How can a binder grip a surface made mostly of β-strands and loops, where charged side chains lie among hydrophobic ones? Burying a polar group costs it its water, so the binder must supply a replacement partner while also matching the shape beneath. That was the problem posed by the small subunit of nitrite reductase (NADH) from Mycobacteriaceae.

The target sequence: MTLLNDVKTWTTACRYDFLIPNRGVGVLLPDGAQAALFRLDDGTVHAVGNIDPFSGAAVMSRGIVGDRGGRATVQSPIKKQAFALDDGTCLDDPDHSLPVYETRITPDGEVQLAS

The starting nanobody: QVQLQESGGGLVMTGGSLRLSCAVSGRISDDYIMAWFRQAPGKEREFVSGMFLEDSSTYSADSVKDRFTISRDKTKNTVYLQMNSLKPEDTAVYYCAAGRENPGHPEGTVSNYDYWGQGTQVTVSS

The two are predicted to dock like this:
Amino acid sequence: MTLLNDVKTWTTACRYDFLIPNRGVGVLLPDGAQAALFRLDDGTVHAVGNIDPFSGAAVMSRGIVGDRGGRATVQSPIKKQAFALDDGTCLDDPDHSLPVYETRITPDGEVQLAS
Amino acid sequence: QVQLQESGGGLVMTGGSLRLSCAVSGRISDDYIMAWFRQAPGKEREFVSGMFLEDSSTYSADSVKDRFTISRDKTKNTVYLQMNSLKPEDTAVYYCAAGRENPGHPEGTVSNYDYWGQGTQVTVSS
């Protein structure tokens, strides 16, 4: 296997204060991938793929945030499957997952995603 | 266990320059931010400048961004704050701080930082 490039690209998505707890926003990354970005009640931010693998639709940013066994989740607004926000695993079907993107918050209040 | 030690403070005339150093002992992972804060008498500690260690990107408060520059020497495990065009309002105790990249709050707030130096006094006279 040949590594092409191990440099992360940080993309500014939005102001931190723009995010409403437990509501997602869609983010278009430089490579064309779509991410779904969530701010949780504890103030943490998480980013996963926006494409629901069961429907093929770019809808996870409109998903319902929840909790299963202490893990924060997002449930597809069209399909019933829930995905853990920490690792992208579908808790209802372990053969499926969402990609997970690293997040950070800049000192001047921007949310950034790595791709 | 991480320890931070500032040095380089002192008395300087308006318009002068100083370079502060923050020596880091112990291991700090790439998911950390190194930052400088300052506290003037009677005021709350405020963010001055910070650097994400992973990609070396830097951010500074609007009041200093054209005059102060944060930098890092990985071989010496040291972070610097170059302060140019100093003004009397820059008079403060300057603190070096380190914290993990925590997605819970903006990284400029004091509560996001786990490790702090003892501070070094900078006094800018007329």
């Amino acid at each position: 296997m040949t590594l092409l490039n191990d440099v992360k690209t940080w993309t500014t998505a939005c102001r931190y204060d723009f995010l409403i707890p437990n509501r997602g926003v869609g983010v278009l990354l430089p490579d064309g991938a779509q991410a779904a970005l969530f701010r949780l009640d504890d103030g943490t931010v998480h980013a996963v793929g926006n494409i629901d693998p069961f429907s093929g639709a770019a809808v996870m940013s409109r998903g319902i945030v929840g909790d299963r066994g202490g893990r924060a989740t997002v449930q597809s607004p069209i399909k019933k499957q829930a995905f853990a926000l920490d690792d992208g695993t579908c808790l209802d079907d372990p053969d499926h997952s969402l990609p997970v993107y690293e997040t950070r918050i800049t000192p001047d209040g921007e949310v950034q995603l790595a791709s | 266990q991480v320890q931070l030690q500032e040095s380089g403070g002192g008395l300087v005339m308006t318009g002068g320059s100083l370079r502060l150093s923050c020596a880091v002992s112990g291991r700090i992972s790439d998911d950390y931010i190194m930052a400088w804060f300052r506290q003037a008498p009677g005021k709350e500690r405020e963010f001055v400048s910070g650097m994400f260690l992973e990609d070396s990107s830097t951010y500074s408060a609007d009041s200093v961004k054209d005059r102060f520059t944060i930098s890092r020497d990985k071989t010496k495990n040291t972070v610097y704050l170059q302060m140019n065009s100093l003004k009397p309002e820059d008079t403060a105790v300057y603190y070096c701080a380190a914290g993990r990249e925590n997605p819970g709050h903006p990284e400029g707030t004091v509560s996001n930082y786990d490790y702090w130096g003892q501070g070094t006094q900078v006094t800018v006279s007329s």

Every structure and binding outcome here was computed, and nothing was measured. Numbering runs sequentially along each chain, without an antibody scheme. Each step made substitutions in the binder and was compared with the reference, the best design up to that point, which changed only where stated.

In the starting model, the binder's CDR2 lay over target Arg104, Thr106 and Pro107, framework Phe47 met the same proline, and CDR3 reached target Tyr16 and Ile105.

The binder bearing Phe52Thr/Tyr59Ile was predicted to stick to the target far worse than the reference. In CDR2, Phe52 had covered target Arg104, Thr106 and Pro107, while Tyr59 had lain against the latter two and hydrogen-bonded to target Gln112. The variant had no reliable pose, perhaps because smaller, branched side chains could not replace those flat rings.

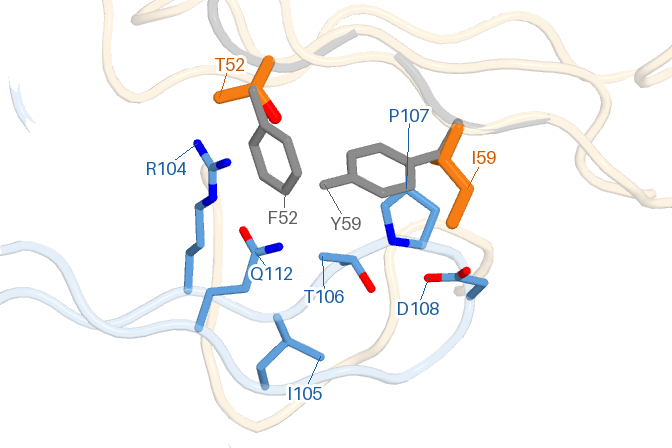
Phe52Thr/Tyr59Ile overlaid on the earlier pose near target Arg104 to Asp108 and Gln112, with old side chains gray, new ones orange and target residues blue. Each close-up shows one of several predicted models, with close polar atoms joined by dashes; some don't hold up in repeat predictions, and the text doesn't count them.

Following Ser57Val/Gly104Ser, predicted binding was greatly reduced. Ser57 in CDR2 had hydrogen-bonded to target Arg104, and the backbone of Gly104 in CDR3 to target Tyr16. Valine lacks a hydroxyl, and serine permits fewer backbone shapes than glycine, so either might explain why the binder could no longer be placed with confidence.

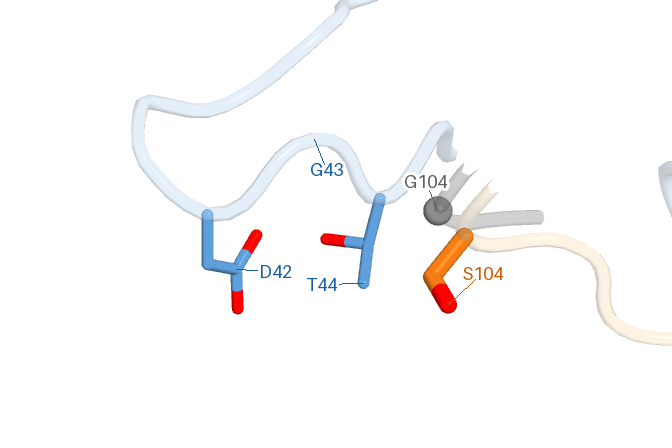
Gly104Ser beside target Asp42, Gly43 and Thr44.

Taken as a pair, Phe52Leu/Gly104Ser appeared to disfavor modelled binding strongly. Leucine kept the hydrophobicity of Phe52 without its ring, and again no convincing pose emerged. The recurrence of Gly104Ser cast suspicion on it without isolating it.

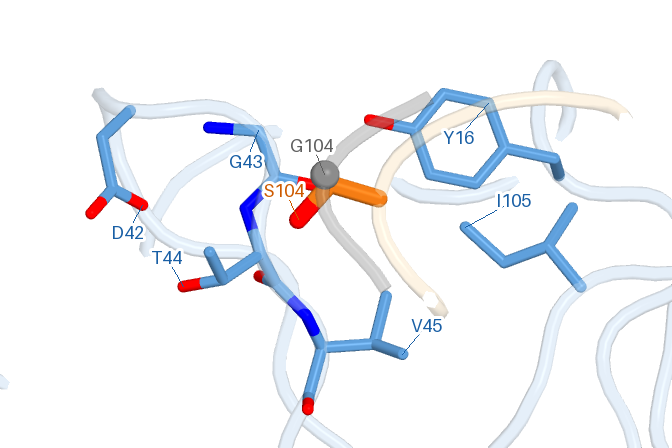
Gly104Ser overlaid on the earlier pose near target Tyr16, Asp42 to Val45 and Ile105.

With Asp55Ile/Pro106Asp installed, the design was expected to be a far inferior binder. Asp55 in CDR2 had formed a salt bridge with target Arg104, and Pro106 in CDR3 had rested against target Tyr16 and Ile105. The pose became uncertain, plausibly because a charged contact had been made greasy and a greasy one charged.

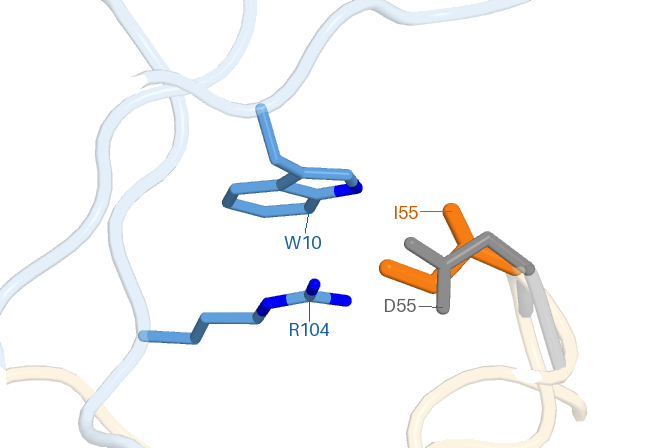
Asp55Ile overlaid on the earlier pose beside target Trp10 and Arg104.

Phe52Tyr/Glu54Gln sent predicted binding far below that of the reference. Glu54 in CDR2 had paired with target Lys8, though it also sat near the like charge of target Glu102. Neutralizing it while adding a hydroxyl to the ring at 52 left no trustworthy pose: even conservative substitutions could be costly.

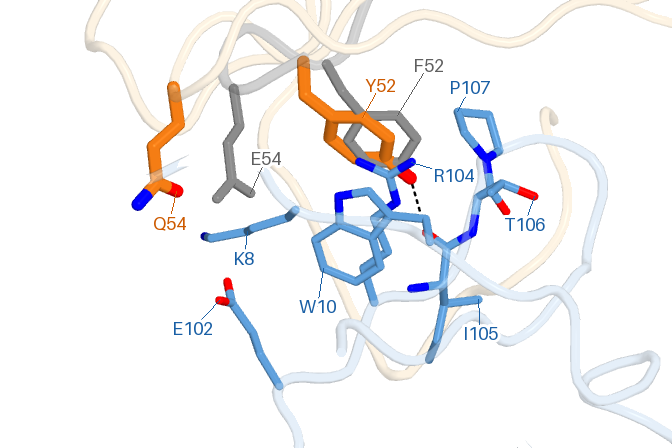
Phe52Tyr/Glu54Gln with target Lys8, Trp10, Glu102 and Arg104 to Pro107.

With Asp55Glu/Gly108Met in place, the modelled target was engaged less well than by the reference. Glu55 kept the salt bridge to target Arg104, and Met108 in CDR3 pressed against target Pro107, which glycine had only grazed. CDR3 gained hydrogen bonds to the target backbone, but Tyr59 lost target Gln112, Pro106 lost target Ile105, and Glu107 lost target Pro107. The added bulk may have displaced its neighbors.

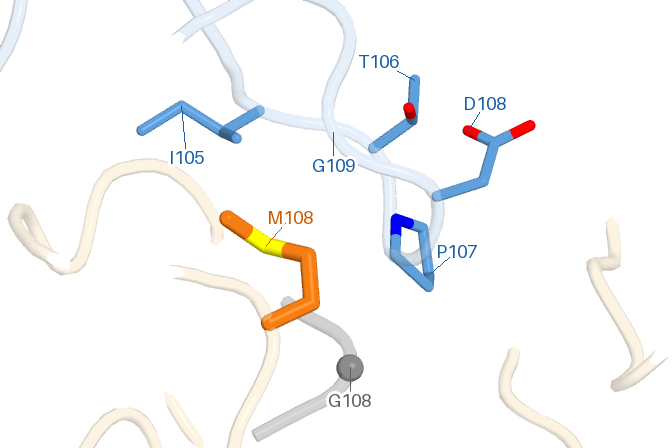
Gly108Met beside target Ile105 to Gly109.

The binder bearing Ile33Val/Pro106Tyr was predicted to hold the target better, and it became the reference. Val33 in CDR1 met target Pro107, where isoleucine had made no lasting contact, and Tyr106 took over proline's place against target Tyr16 and Ile105. The pose shifted: Phe47 reached target Asp108, Phe52 reached target Ile105, and Glu101 in CDR3 formed a backbone-to-backbone hydrogen bond with that isoleucine. This new seating apparently outweighed the lost hydrogen bonds of Ser57 and Gly104.

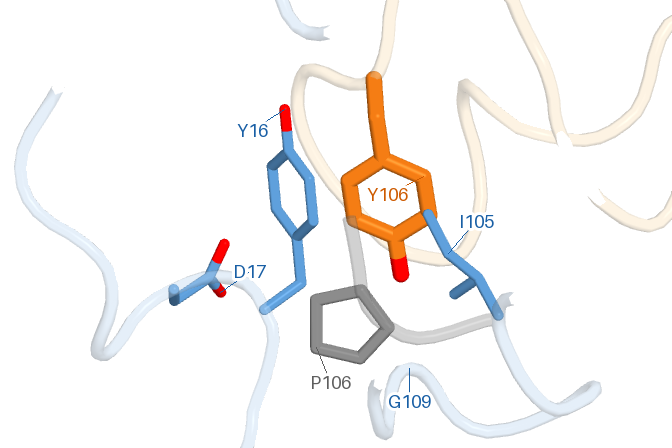
Pro106Tyr near target Tyr16, Asp17, Ile105 and Gly109, with the old binder overlaid on the new pose.

Following Gly99Arg/His105Arg, both in CDR3, predicted binding was enhanced, and the pair was carried forward. Gly99 had made no steady contact, whereas Arg99 hydrogen-bonded to the backbone of target Ile105 and Thr106. Arg105 merely brushed target Asp42, Gly43 and Thr44, where histidine had leaned on the aspartate. Arg99 was thus the likelier contributor, since a long guanidinium-tipped side chain suits exposed backbone carbonyls.

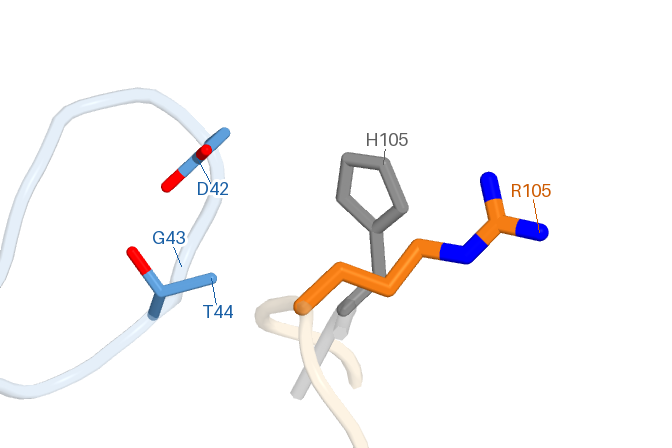
His105Arg beside target Asp42, Gly43 and Thr44.

Together, Glu101Asn/Pro103Tyr appeared roughly binding-neutral in the prediction and were not kept. Asn101 preserved the backbone bond to target Ile105 and shed a like-charge encounter with target Glu102, but gave up contact with target Arg104. Tyr103 only skimmed the isoleucine that Pro103 had rested on. Elsewhere Gly104 regained target Tyr16 as Tyr106 lost it, so gains and losses may have cancelled.

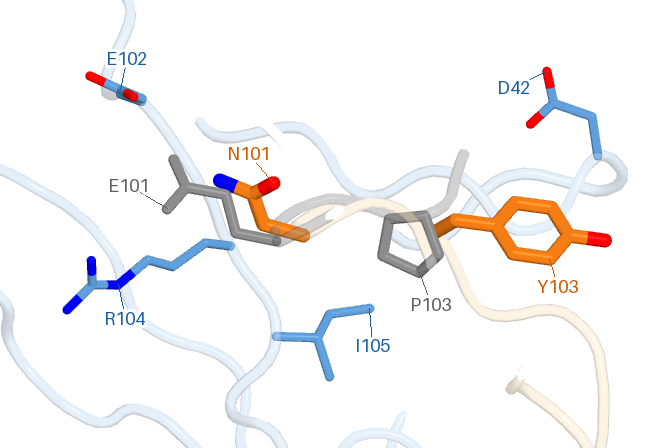
Glu101Asn/Pro103Tyr with target Asp42, Glu102, Arg104 and Ile105.

With Phe52Tyr/Tyr106Asp installed, the design was expected to be a much poorer binder. Phe52 had spanned target Arg104 to Pro107, and Tyr106 had contacted target Tyr16; the variant found no dependable pose. Tyr52 and Asp106 had each appeared in an earlier large loss, so both remained suspect.

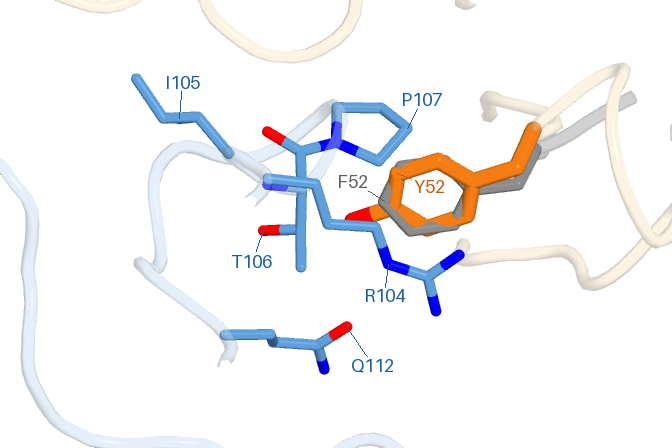
Phe52Tyr beside target Arg104 to Pro107 and Gln112.

Arg99Gly/Thr109Ser brought computed binding sharply down. Gly99 could not bond to the backbone of target Ile105 and Thr106, and Ser109 in CDR3 lost threonine's contact with target Asp108. The backbone bond of Glu101 went too, as did a bond from Tyr113 to the backbone of target Pro107. New CDR2 contacts did not compensate, suggesting that CDR3 had lost an important anchorage.

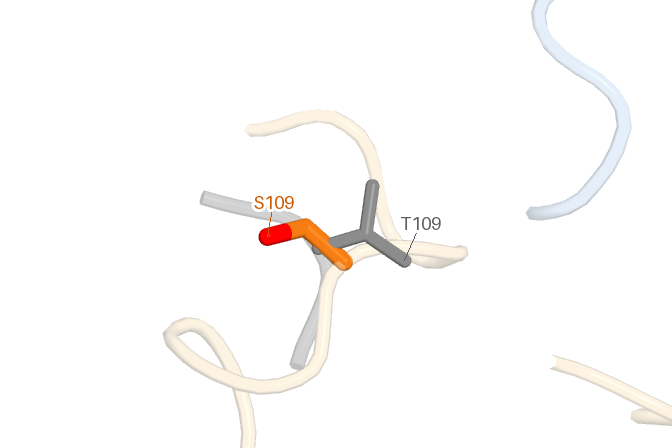
Thr109Ser, with the old binder overlaid on the new pose and no target residue near enough to draw.

With Arg99Leu/Glu101Phe in place, the target was predicted to be engaged far more weakly. Leu99 found no stable partner, and Phe101 touched target Arg104 but lacked the backbone bond to target Ile105. Phe52 and Pro103 also lost that isoleucine. Hydrophobic bulk seemed a poor exchange for hydrogen bonds along this strand.

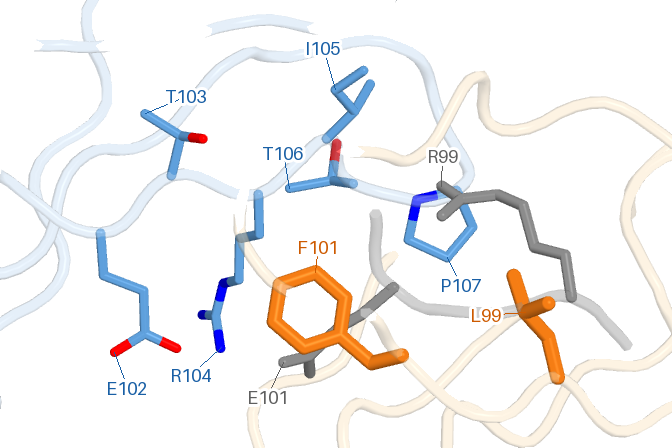
Arg99Leu/Glu101Phe along target Glu102 to Pro107.

The binder bearing Tyr59Ser/Tyr113Ile was predicted to stick about as well as the reference, which stayed in place. Ser59 traded tyrosine's contacts with target Thr106, Pro107 and Gln112 for a hydrogen bond to target Asp108. Ile113 in CDR3 lost the bond to the backbone of target Pro107. The contacts did not fully explain this tolerance, but neither tyrosine seemed indispensable here.

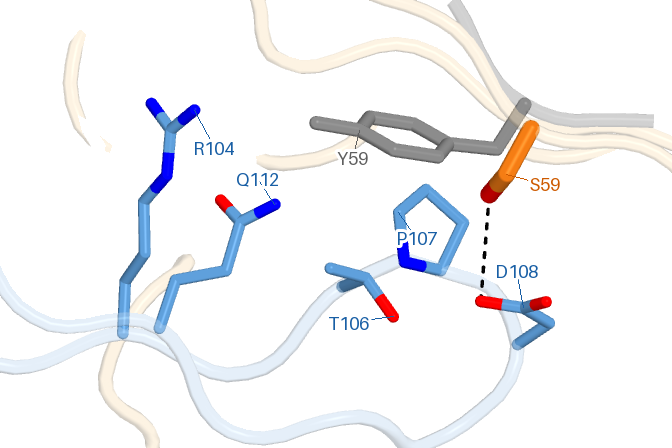
Tyr59Ser near target Arg104, Thr106, Pro107, Asp108 and Gln112.

Following Thr109Ile/Tyr113Trp, modelled binding was improved, giving a new reference. Ile109 kept the contact with target Asp108, and Trp113 replaced a hydrogen bond with packing against target Pro107; aromatic faces often suit proline rings. Glu101 gained a salt bridge to target Arg104, Tyr106 gained a backbone bond to target Gly43, and Glu54 and Glu101 no longer crowded target Glu102. The benefit may therefore have been spread across the interface.

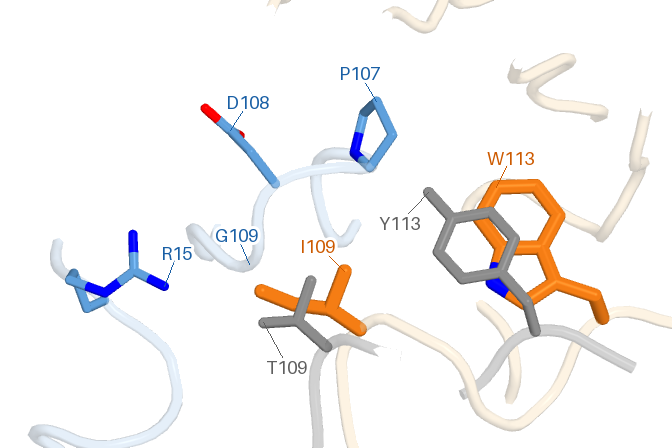
Thr109Ile/Tyr113Trp near target Arg15, Pro107, Asp108 and Gly109.

As a pair, Glu54Asp/Arg105Asp appeared to disfavor predicted binding. Glu54 had bridged target Lys8 and Arg104, but the shorter aspartate reached only the arginine. Asp105 lay lightly against target Asp42, a potentially repulsive neighbor. The Glu101 salt bridge, the Tyr106 bond to target Gly43 and the Trp113 packing also disappeared.

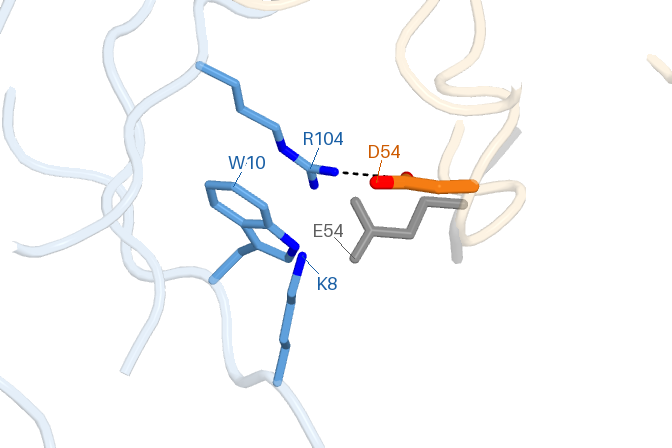
Glu54Asp beside target Lys8, Trp10 and Arg104.

With Asp55Phe/Tyr106Lys installed, the design was expected to be a far weaker binder. Phe55 scarcely met target Arg104, and Glu54 lost its salt bridges as well. Lys106 left target Tyr16, Ile105 and Gly43 for target Asp41. Both the charge pairing and the hydrophobic contact had eroded, which probably explained the size of the fall.

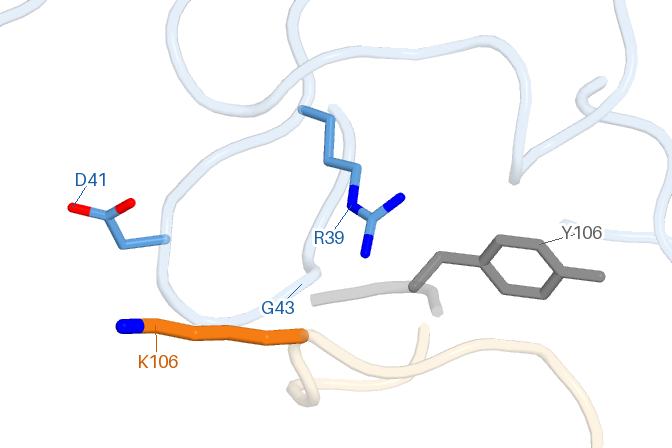
Tyr106Lys near target Arg39, Asp41 and Gly43, with the old binder overlaid on the new pose.

Glu54Arg/Tyr106Ser lowered predicted binding relative to the reference. Neither new residue held a steady contact: arginine brought the wrong charge for target Lys8 and Arg104, and serine was presumably too small to replace the ring. Glu101 also lost its salt bridge, and Ile109 its contact with target Asp108.

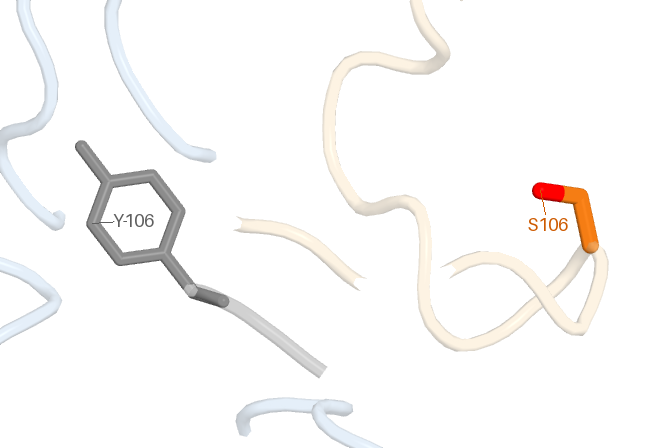
Tyr106Ser, with the old binder overlaid on the new pose and no target residue within drawing range.

With Glu101Leu/Tyr106Pro in place, computed engagement of the target was far worse. Leu101 retained its packing and its backbone bond to target Ile105, but could not form a salt bridge with target Arg104. Pro106 only grazed target Arg39. Proline had reached target Tyr16 and Ile105 in the starting design, so its fit apparently depended on the pose and the surrounding loop.

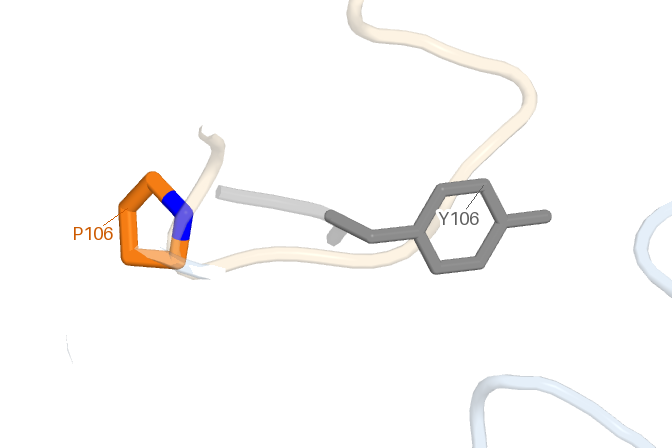
Tyr106Pro, with the old binder overlaid on the new pose and no target residue close enough to show.

The best design overall carried Ile33Val/Gly99Arg/His105Arg/Pro106Tyr/Thr109Ile/Tyr113Trp. It was predicted to bind far better than the starting nanobody, with a confidently modelled interface.

Its sequence: QVQLQESGGGLVMTGGSLRLSCAVSGRISDDYVMAWFRQAPGKEREFVSGMFLEDSSTYSADSVKDRFTISRDKTKNTVYLQMNSLKPEDTAVYYCAARRENPGRYEGIVSNWDYWGQGTQVTVSS

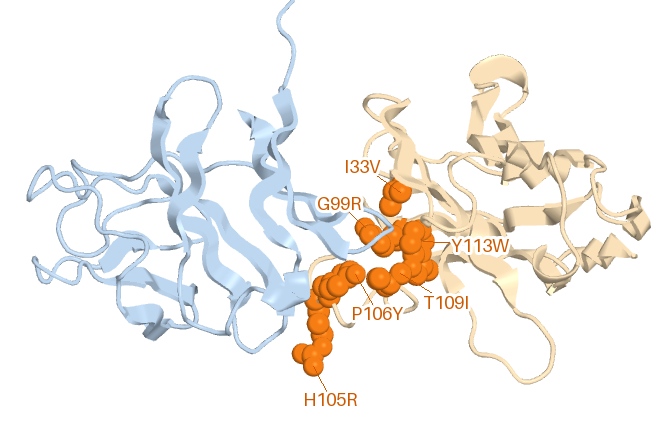
The final complex, with the target pale blue, the binder pale orange and side chains differing from the start as orange spheres.

Because substitutions came in pairs, individual preferences remained inferences. The predictions favored a binder built around target Arg104 to Asp108. Target Pro107 was best surrounded by hydrophobic and aromatic side chains from the binder's Val33, Phe47, Phe52, Tyr59 and Trp113, with Ile109 beside target Asp108. Target Arg104 suited the acids Glu54, Asp55 and Glu101, with glutamate at 54 long enough to reach target Lys8 too. The target backbone from Thr103 to Thr106 called for hydrogen-bond partners, supplied by Arg99, Asn102 and the main chain of Glu101, while target Tyr16 and Ile105 suited the ring of Tyr106.

The predictions disfavored designs that replaced the binder's Phe52 or Arg99, removed the acid at 54 or 55, put serine at 104, or placed a small or charged residue at 106 in the shifted pose. Positions 59, 101, 103 and 113 allowed some variation, although hydrophobic residues at 101 appeared only in designs predicted to bind far worse.